The target is a bacterial ester cyclase.

Target sequence: MRTFHALTLQPNFRNAGKICFHPIAALGTQGDDMKSAREVVLAWIDALNNRDAEAIAVLCHEDVVNLQMPIGDPSIGRPAMLEHFPRLFNAFPDCRVRSLQLLEDNEWAILEWELTGTWQGMFFGHQPNGHSIKVRGCEIFQVANGMIKSQRGYWDKATWFGQLGIPLE

Starting nanobody, numbered sequentially along its chain: EVQLQASGGGLVQPGGSLRLSCAASGIDVEYYVMSWYRQAPGKQREVVATIFPKGKTKYQDSVEGRFTISRDMAKNTVYLQMNSLKPEDTAVYFCNALETEDVIIQYWGQGTQVTVSS

Predicted complex (target, then binder):
């Protein structure tokens, strides 16, 4: 029978700046060498804050599912990440995500985040007007074998779209 | 028990056509996000086409215009019509069903081999 391994909550590493993961291609070590859900999310935050869509994509399984609740339809597969994030970065080239709380339980991590940025590129078919955003949300990550298997985002579309002055449709 | 049975693969010359079928049991294809993935030798598995419950479709750039995903609710079956096949379409093709209403769960079928060569 497998023994449940109790993990203590780690301090917020928002400012750590370093990635402590082995490269994905080097996976062949024992299970305790695999990146934890927390470690993968910290790398995801760093990749996003460097606007590095390729770094985000390599953190994901090839069959990753990203379900942003205000959008409705999930994004499926690693290539969808390479479409989604460049659009976000083009719309908000100065975007930054700040970790407010990062919780971990085995393969799950929950990130309460704050996203800031200036609207400077096309977003949902609307022309930019230079308004700033400051939007909070919650992201639930499932990490399997050191990589993101699923990601579910909860954020207030009315707040984000309202700050931009665009319709909720 | 959920089962997805993929079939319809084979050997075809460049420019040819094939239709893959994915017969589902234990789920209703109308209510699931249904996808075809492929895996070429030495490459990672990649999503090729998706059909959503309300009928919207999405395609990988390299197959858009050549491949069509569809479904037959009466037969509980999802299809991938592949036209204008190229050698780079050579791969094992897999059917996938994605549940998102309660939890995120993926179900996988066995693969069917598609080989495009002269």
């Amino acid at each position: 029978m497998r023994t449940f391994h109790a993990l203590t909550l780690q301090p917020n590493f928002r400012n750590a700046g370093k990635i402590c993961f082995h490269p994905i291609a080097a996976l062949g070590t024992q299970g305790d060498d695999m990146k934890s859900a927390r470690e993968v999310v910290l790398a995801w935050i760093d990749a996003l804050n460097n606007r590095d869509a390729e770094a985000i994509a390599v953190l994901c399984h090839e069959d990753v599912v990203n379900l942003q609740m205000p959008i409705g339809d999930p994004s499926i597969g690693r290539p969808a990440m390479l479409e989604h994030f460049p659009r976000l970065f083009n719309a908000f080239p100065d975007c930054r995500v700040r970790s407010l709380q990062l919780l971990e339980d085995n393969e799950w991590a929950i990130l309460e985040w704050e996203l800031t940025g200036t609207w400077q590129g096309m977003f949902f078919g609307h022309q930019p007007n230079g308004h700033s955003i400051k939007v909070r949300g919650c992201e639930i990550f499932q990490v399997a074998n050191g990589m993101i298997k699923s990601q579910r985002g909860y954020w207030d579309k009315a707040t984000w779209f309202g700050q931009l002055g665009i319709p909720l449709e | 028990e959920v089962q997805l049975q993929a079939s319809g693969g084979g050997l075809v010359q460049p420019g040819g056509s094939l239709r893959l079928s994915c017969a589902a049991s234990g789920i209703d294809v109308e209510y699931y996000v249904m996808s075809w993935y492929r895996q070429a030798p030495g490459k990672q598995r990649e999503v090729v086409a998706t059909i959503f419950p309300k009928g919207k479709t999405k395609y990988q750039d390299s197959v858009e215009g050549r491949f069509t995903i569809s479904r037959d609710m009466a037969k509980n079956t999802v299809y991938l019509q592949m036209n204008s096949l190229k050698p780079e379409d050579t791969a094992v093709y897999f059917c996938n069903a994605l549940e998102t209403e309660d939890v995120i769960i993926q179900y996988w079928g066995q693969g069917t081999q598609v080989t495009v060569s002269s």

All structures and binding outcomes here are predicted by computation, and none has been measured.

## Round 1: positions 50 and 58

What does T50L+K58H, in the binder's CDR2, do to the starting design?

Prediction: Computed binding goes down sharply. T50 only grazes target I76, while K58 forms a salt bridge with target E83. The variant cannot be placed reliably on the target. Added bulk at 50 or lost charge at 58 could be responsible, and the starting design remains the incumbent.

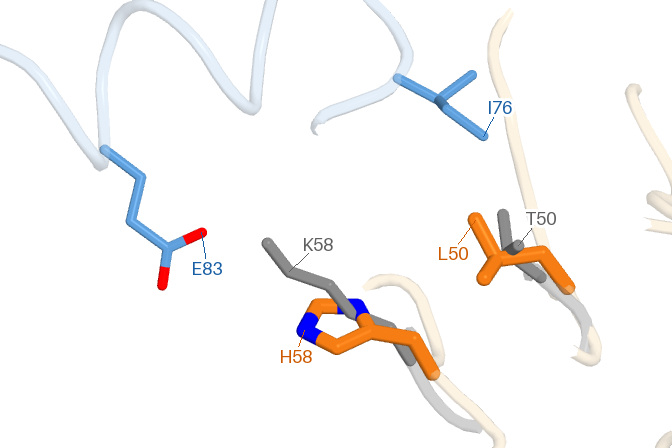
T50L+K58H is shown with target I76 and E83, old side chains in gray, new ones in orange and target residues in blue. Throughout, dashed lines are the polar contacts of just the one model drawn; the discussion ignores those that don't recur across predictions.

## Round 2: position 58

How does K58Q fare on its own?

Prediction: The variant is predicted to bind worse. Glutamine is polar but neutral, so it gives up the salt bridge to target E83, and it finds no lasting contact in exchange. This suggests that the positive charge matters here. K58 stays.

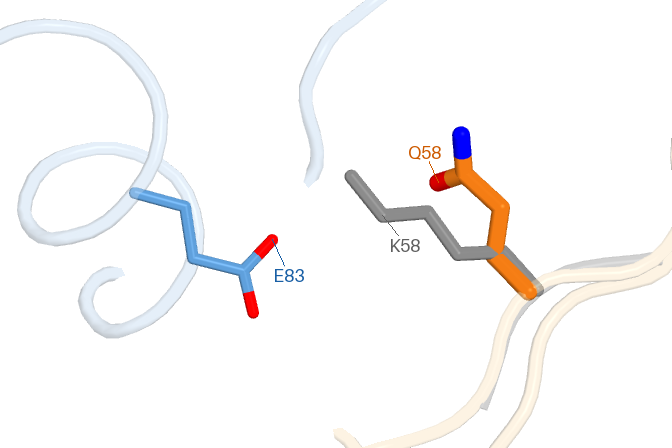
K58Q is shown with target E83.

## Round 3: positions 100 and 106

What follows from T100E+Q106N in CDR3?

Prediction: Computed binding falls steeply. In the incumbent, T100 rests against target L67 and Q106 hydrogen-bonds to the backbone of target D63. The variant yields no dependable model of the complex. A charge beside leucine may be costly, or asparagine may be too short to reach that backbone. Both changes are dropped.

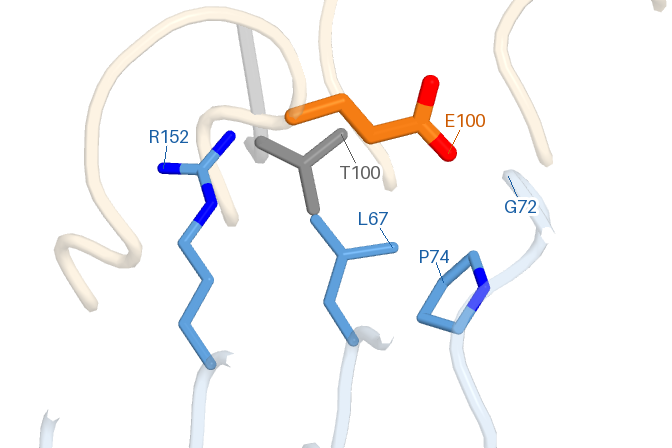
T100E is shown with target L67, G72, P74 and R152.

## Round 4: position 106

What happens when Q106K puts a positive charge in CDR3?

Prediction: Computed binding goes down. Lysine keeps the hydrogen bond to the backbone of target D63, adds a salt bridge to that residue and lies against target V65. However, it also comes close to target K149. Repulsion between the two lysines may outweigh the added contacts, and Q106 stays.

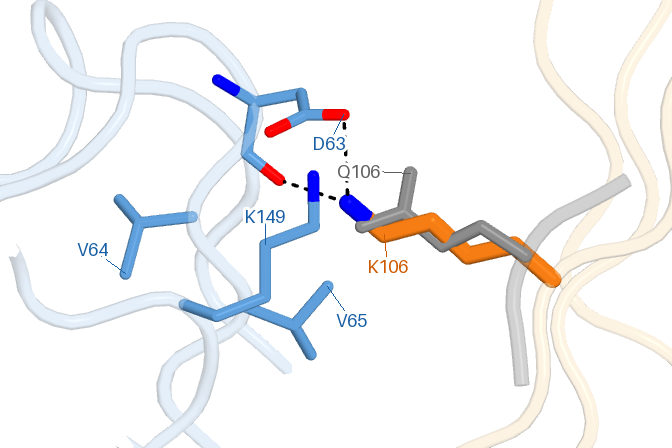
Q106K is shown with target D63, V64, V65 and K149.

## Round 5: positions 100 and 104

How does the binder respond to T100I+I104L in CDR3?

Prediction: It is predicted to bind better and becomes the incumbent. L104 keeps isoleucine's contacts with target strand residues V65, L67 and S150, and also reaches target R152. I100 only brushes target L67 and P74, where threonine sat against L67, and binder L98 loses contact with target I76. Leucine's shape may suit the strand surface, but neither change is tested alone.

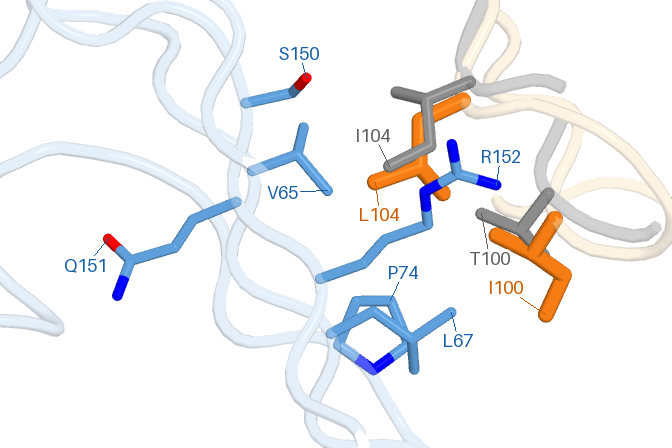
T100I+I104L is shown with target V65, L67, P74, S150, Q151 and R152.

## Round 6: positions 98 and 103

What comes of L98I+V103R, also in CDR3?

Prediction: Computed binding goes up, and both changes are carried forward. I98 spans target V65 and I76, where leucine reached only V65. R103 lies against target R152, which valine hardly met, and binder Q106 gains contact with target V65. Arginines can stack despite their like charges, so closer packing at either changed position could explain the gain.

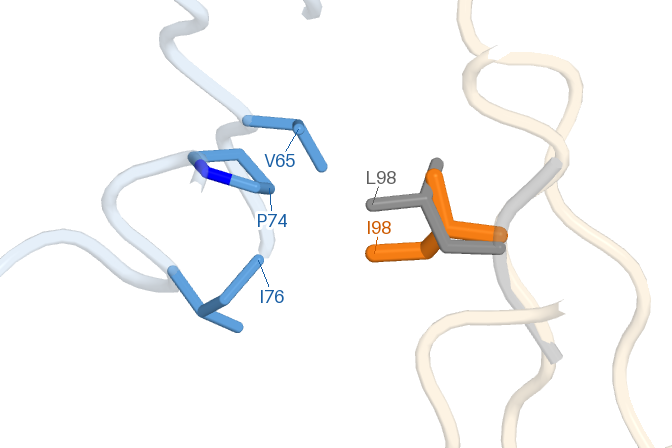
L98I is shown with target V65, P74 and I76.

## Round 7: positions 35 and 102

What is the effect of S35T+D102E, in CDR1 and CDR3?

Prediction: Computed binding is about the same. Serine and threonine both skim target I76. Position 102 hydrogen-bonds to target R152 through its own backbone, which may be why side-chain length matters little. Binder K56 regains a salt bridge to target D73, present at the start but absent in the incumbent. Neither change is kept.

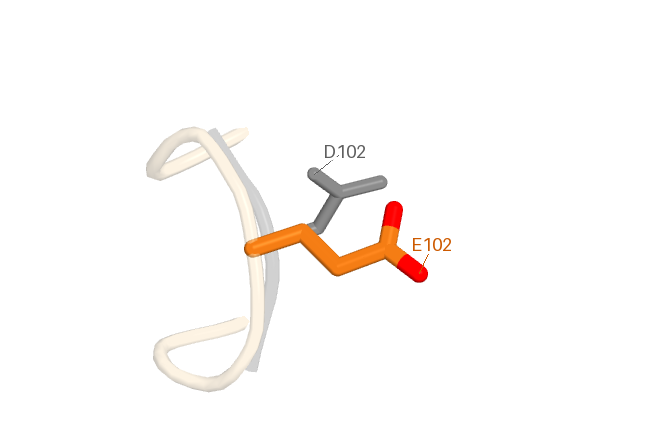
D102E is shown with no target residue near enough to draw.

## Round 8: position 30

What does reversing a CDR1 charge with E30R do?

Prediction: The variant is predicted to bind about as well as the incumbent. Neither glutamate nor arginine makes a consistent contact with the target, so this charge probably lies too far away to matter. E30 stays.

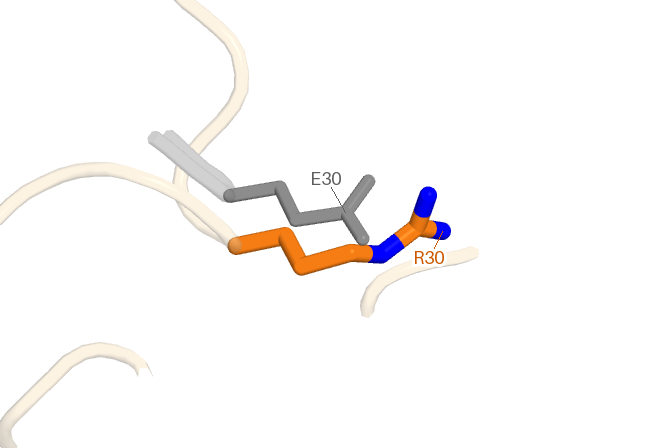
E30R is shown with no target residue in drawing range.

## Round 9: position 106

How does Q106H compare with the incumbent?

Prediction: It is predicted to bind far worse. Histidine keeps the hydrogen bond to the backbone of target D63 and the contact with target V65, and also presses against D63. Elsewhere, binder R103 loses contact with target R152. The rigid ring may shift CDR3, although the contacts do not readily explain so large a drop. Q106 is retained.

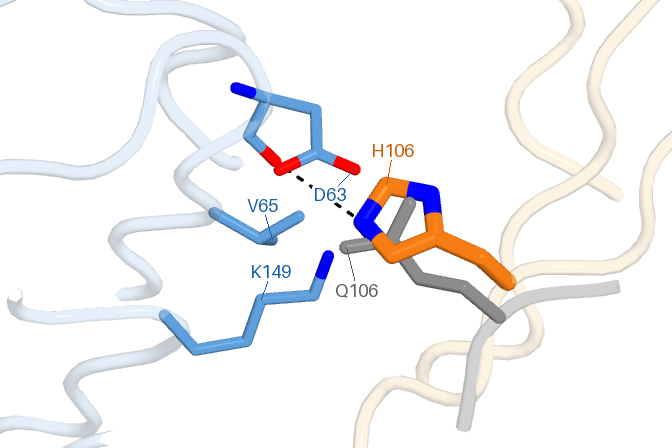
Q106H is shown with target D63, V65 and K149.

## Round 10: positions 33 and 104

Where does V33T+L104A, in CDR1 and CDR3, lead?

Prediction: Computed binding goes far down, with no trustworthy placement of the binder. In the incumbent, V33 sits against target P74 and I76, and L104 covers target V65, L67, S150 and R152. Threonine brings a hydroxyl to a nonpolar patch, while alanine removes most of a well-packed side chain. Either could do the damage, and both are discarded.

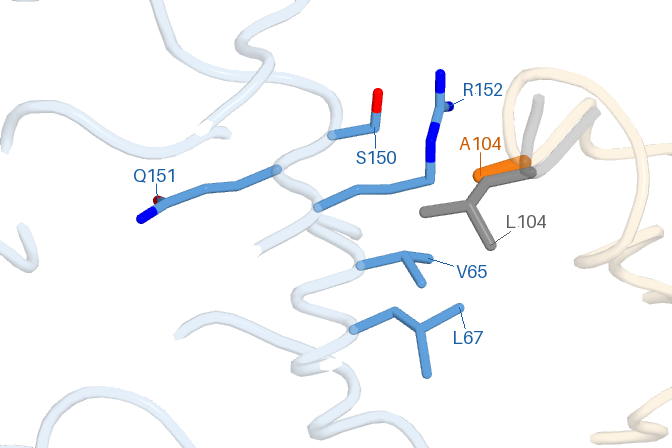
L104A is shown with target V65, L67, S150, Q151 and R152.

## Round 11: position 53

What happens with P53R in CDR2?

Prediction: The variant is predicted to bind better and takes over as incumbent. Neither proline nor arginine holds a contact with the target, but binder K56 recovers its salt bridge to target D73. Removing proline may let the loop settle differently. The same bridge returns in round 7 without benefit, however, so the contacts leave the cause uncertain.

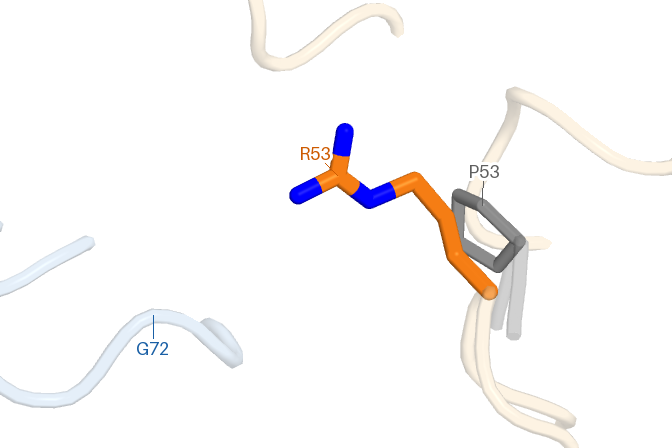
P53R is shown with target G72.

## Round 12: positions 52 and 98

How does F52I+I98L, in CDR2 and CDR3, turn out?

Prediction: Computed binding drops greatly, and the incumbent stands. The F52 ring lies against target D73 and P74, whereas isoleucine only grazes D73. L98 keeps its hold on target V65 and I76, but binder R103, L104 and Q106 lose contact with target R152, S150 and V65, respectively. Losing the ring is a plausible cause, though the change at 98 could also disturb CDR3.

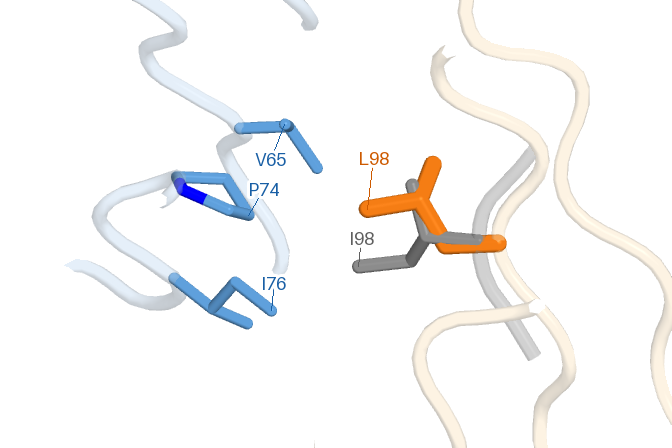
I98L is shown with target V65, P74 and I76.

## Round 13: position 53

What does R53T do?

Prediction: Computed binding is essentially unchanged, and R53 stays. Threonine, like arginine, has no lasting contact with the target. Since a small neutral residue serves about as well, the gain in round 11 probably owes more to removing proline than to adding charge.

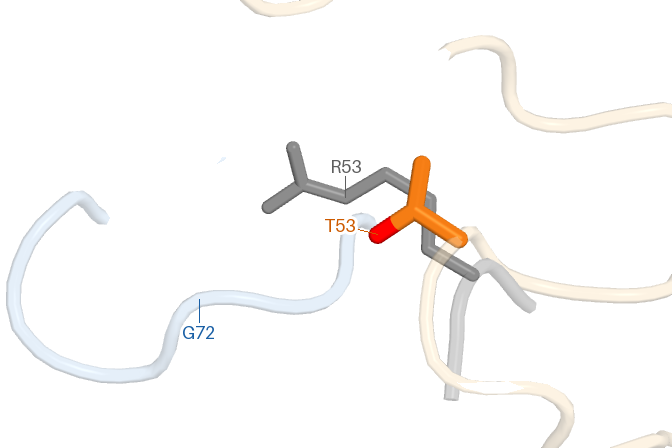
R53T is shown with target G72.

## Round 14: position 52

How does the binder fare with F52Y?

Prediction: It is predicted to bind about equally well. Tyrosine preserves the ring's contacts with target D73 and P74, reaches target I76 and hydrogen-bonds to the P74 backbone. The new bond may only repay the cost of taking the hydroxyl out of water. F52 is retained.

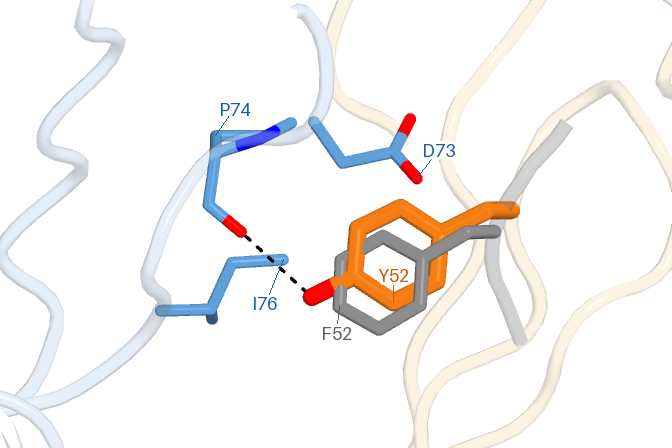
F52Y is shown with target D73, P74 and I76.

## Round 15: positions 50 and 98

What results from T50E+I98V, in CDR2 and CDR3?

Prediction: The variant is predicted to bind far worse, and no reliable complex emerges. In the incumbent, T50 lightly touches target I76, and I98 spans target V65 and I76. Glutamate may put a charge against this nonpolar patch, and the smaller valine may leave a gap. Their effects cannot be separated, and neither is kept.

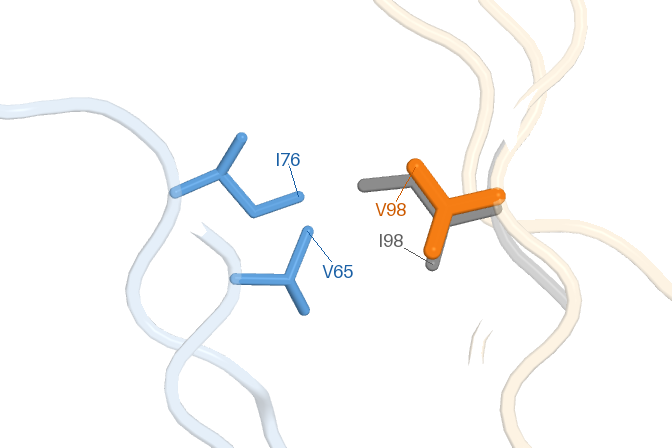
I98V is shown with target V65 and I76.

## What the target wants

The best design is the incumbent from round 11. It carries P53R+L98I+T100I+V103R+I104L and is predicted to bind far better than the starting nanobody, with a confidently modelled interface.

Final sequence: EVQLQASGGGLVQPGGSLRLSCAASGIDVEYYVMSWYRQAPGKQREVVATIFRKGKTKYQDSVEGRFTISRDMAKNTVYLQMNSLKPEDTAVYFCNAIEIEDRLIQYWGQGTQVTVSS

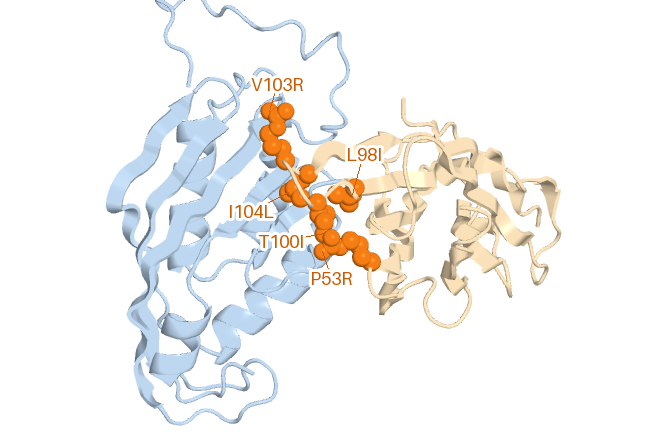
The final complex is shown with the target in pale blue, the binder in pale orange and side chains that differ from the start as orange spheres.

The predictions favor nonpolar side chains over target V65, L67, P74 and I76. The binder supplies aliphatic V33, I98 and L104, plus an aromatic ring at 52, where phenylalanine and tyrosine serve alike. Binder R103 extends the packing to target R152. Support for the aliphatic residues and R103 comes from paired changes, so their individual shares are uncertain.

Around this patch, the predictions favor a positive charge at binder 58 facing target E83, and glutamine at 106 for the backbone of target D63. Binder K56 pairs with target D73. In the framework, Y37 and W108 rest on target D63, V47 meets target I76, and Q44 hydrogen-bonds to target R78, though no round varies these or K56. At binder 53, arginine or threonine is favored over proline.

The predictions argue against neutralizing K58 or placing lysine or histidine at 106, even though both add contacts there. They also disfavor the paired changes that shrink 104, remove the ring at 52, enlarge 50 or put glutamate beside the nonpolar patch at 50 or 100.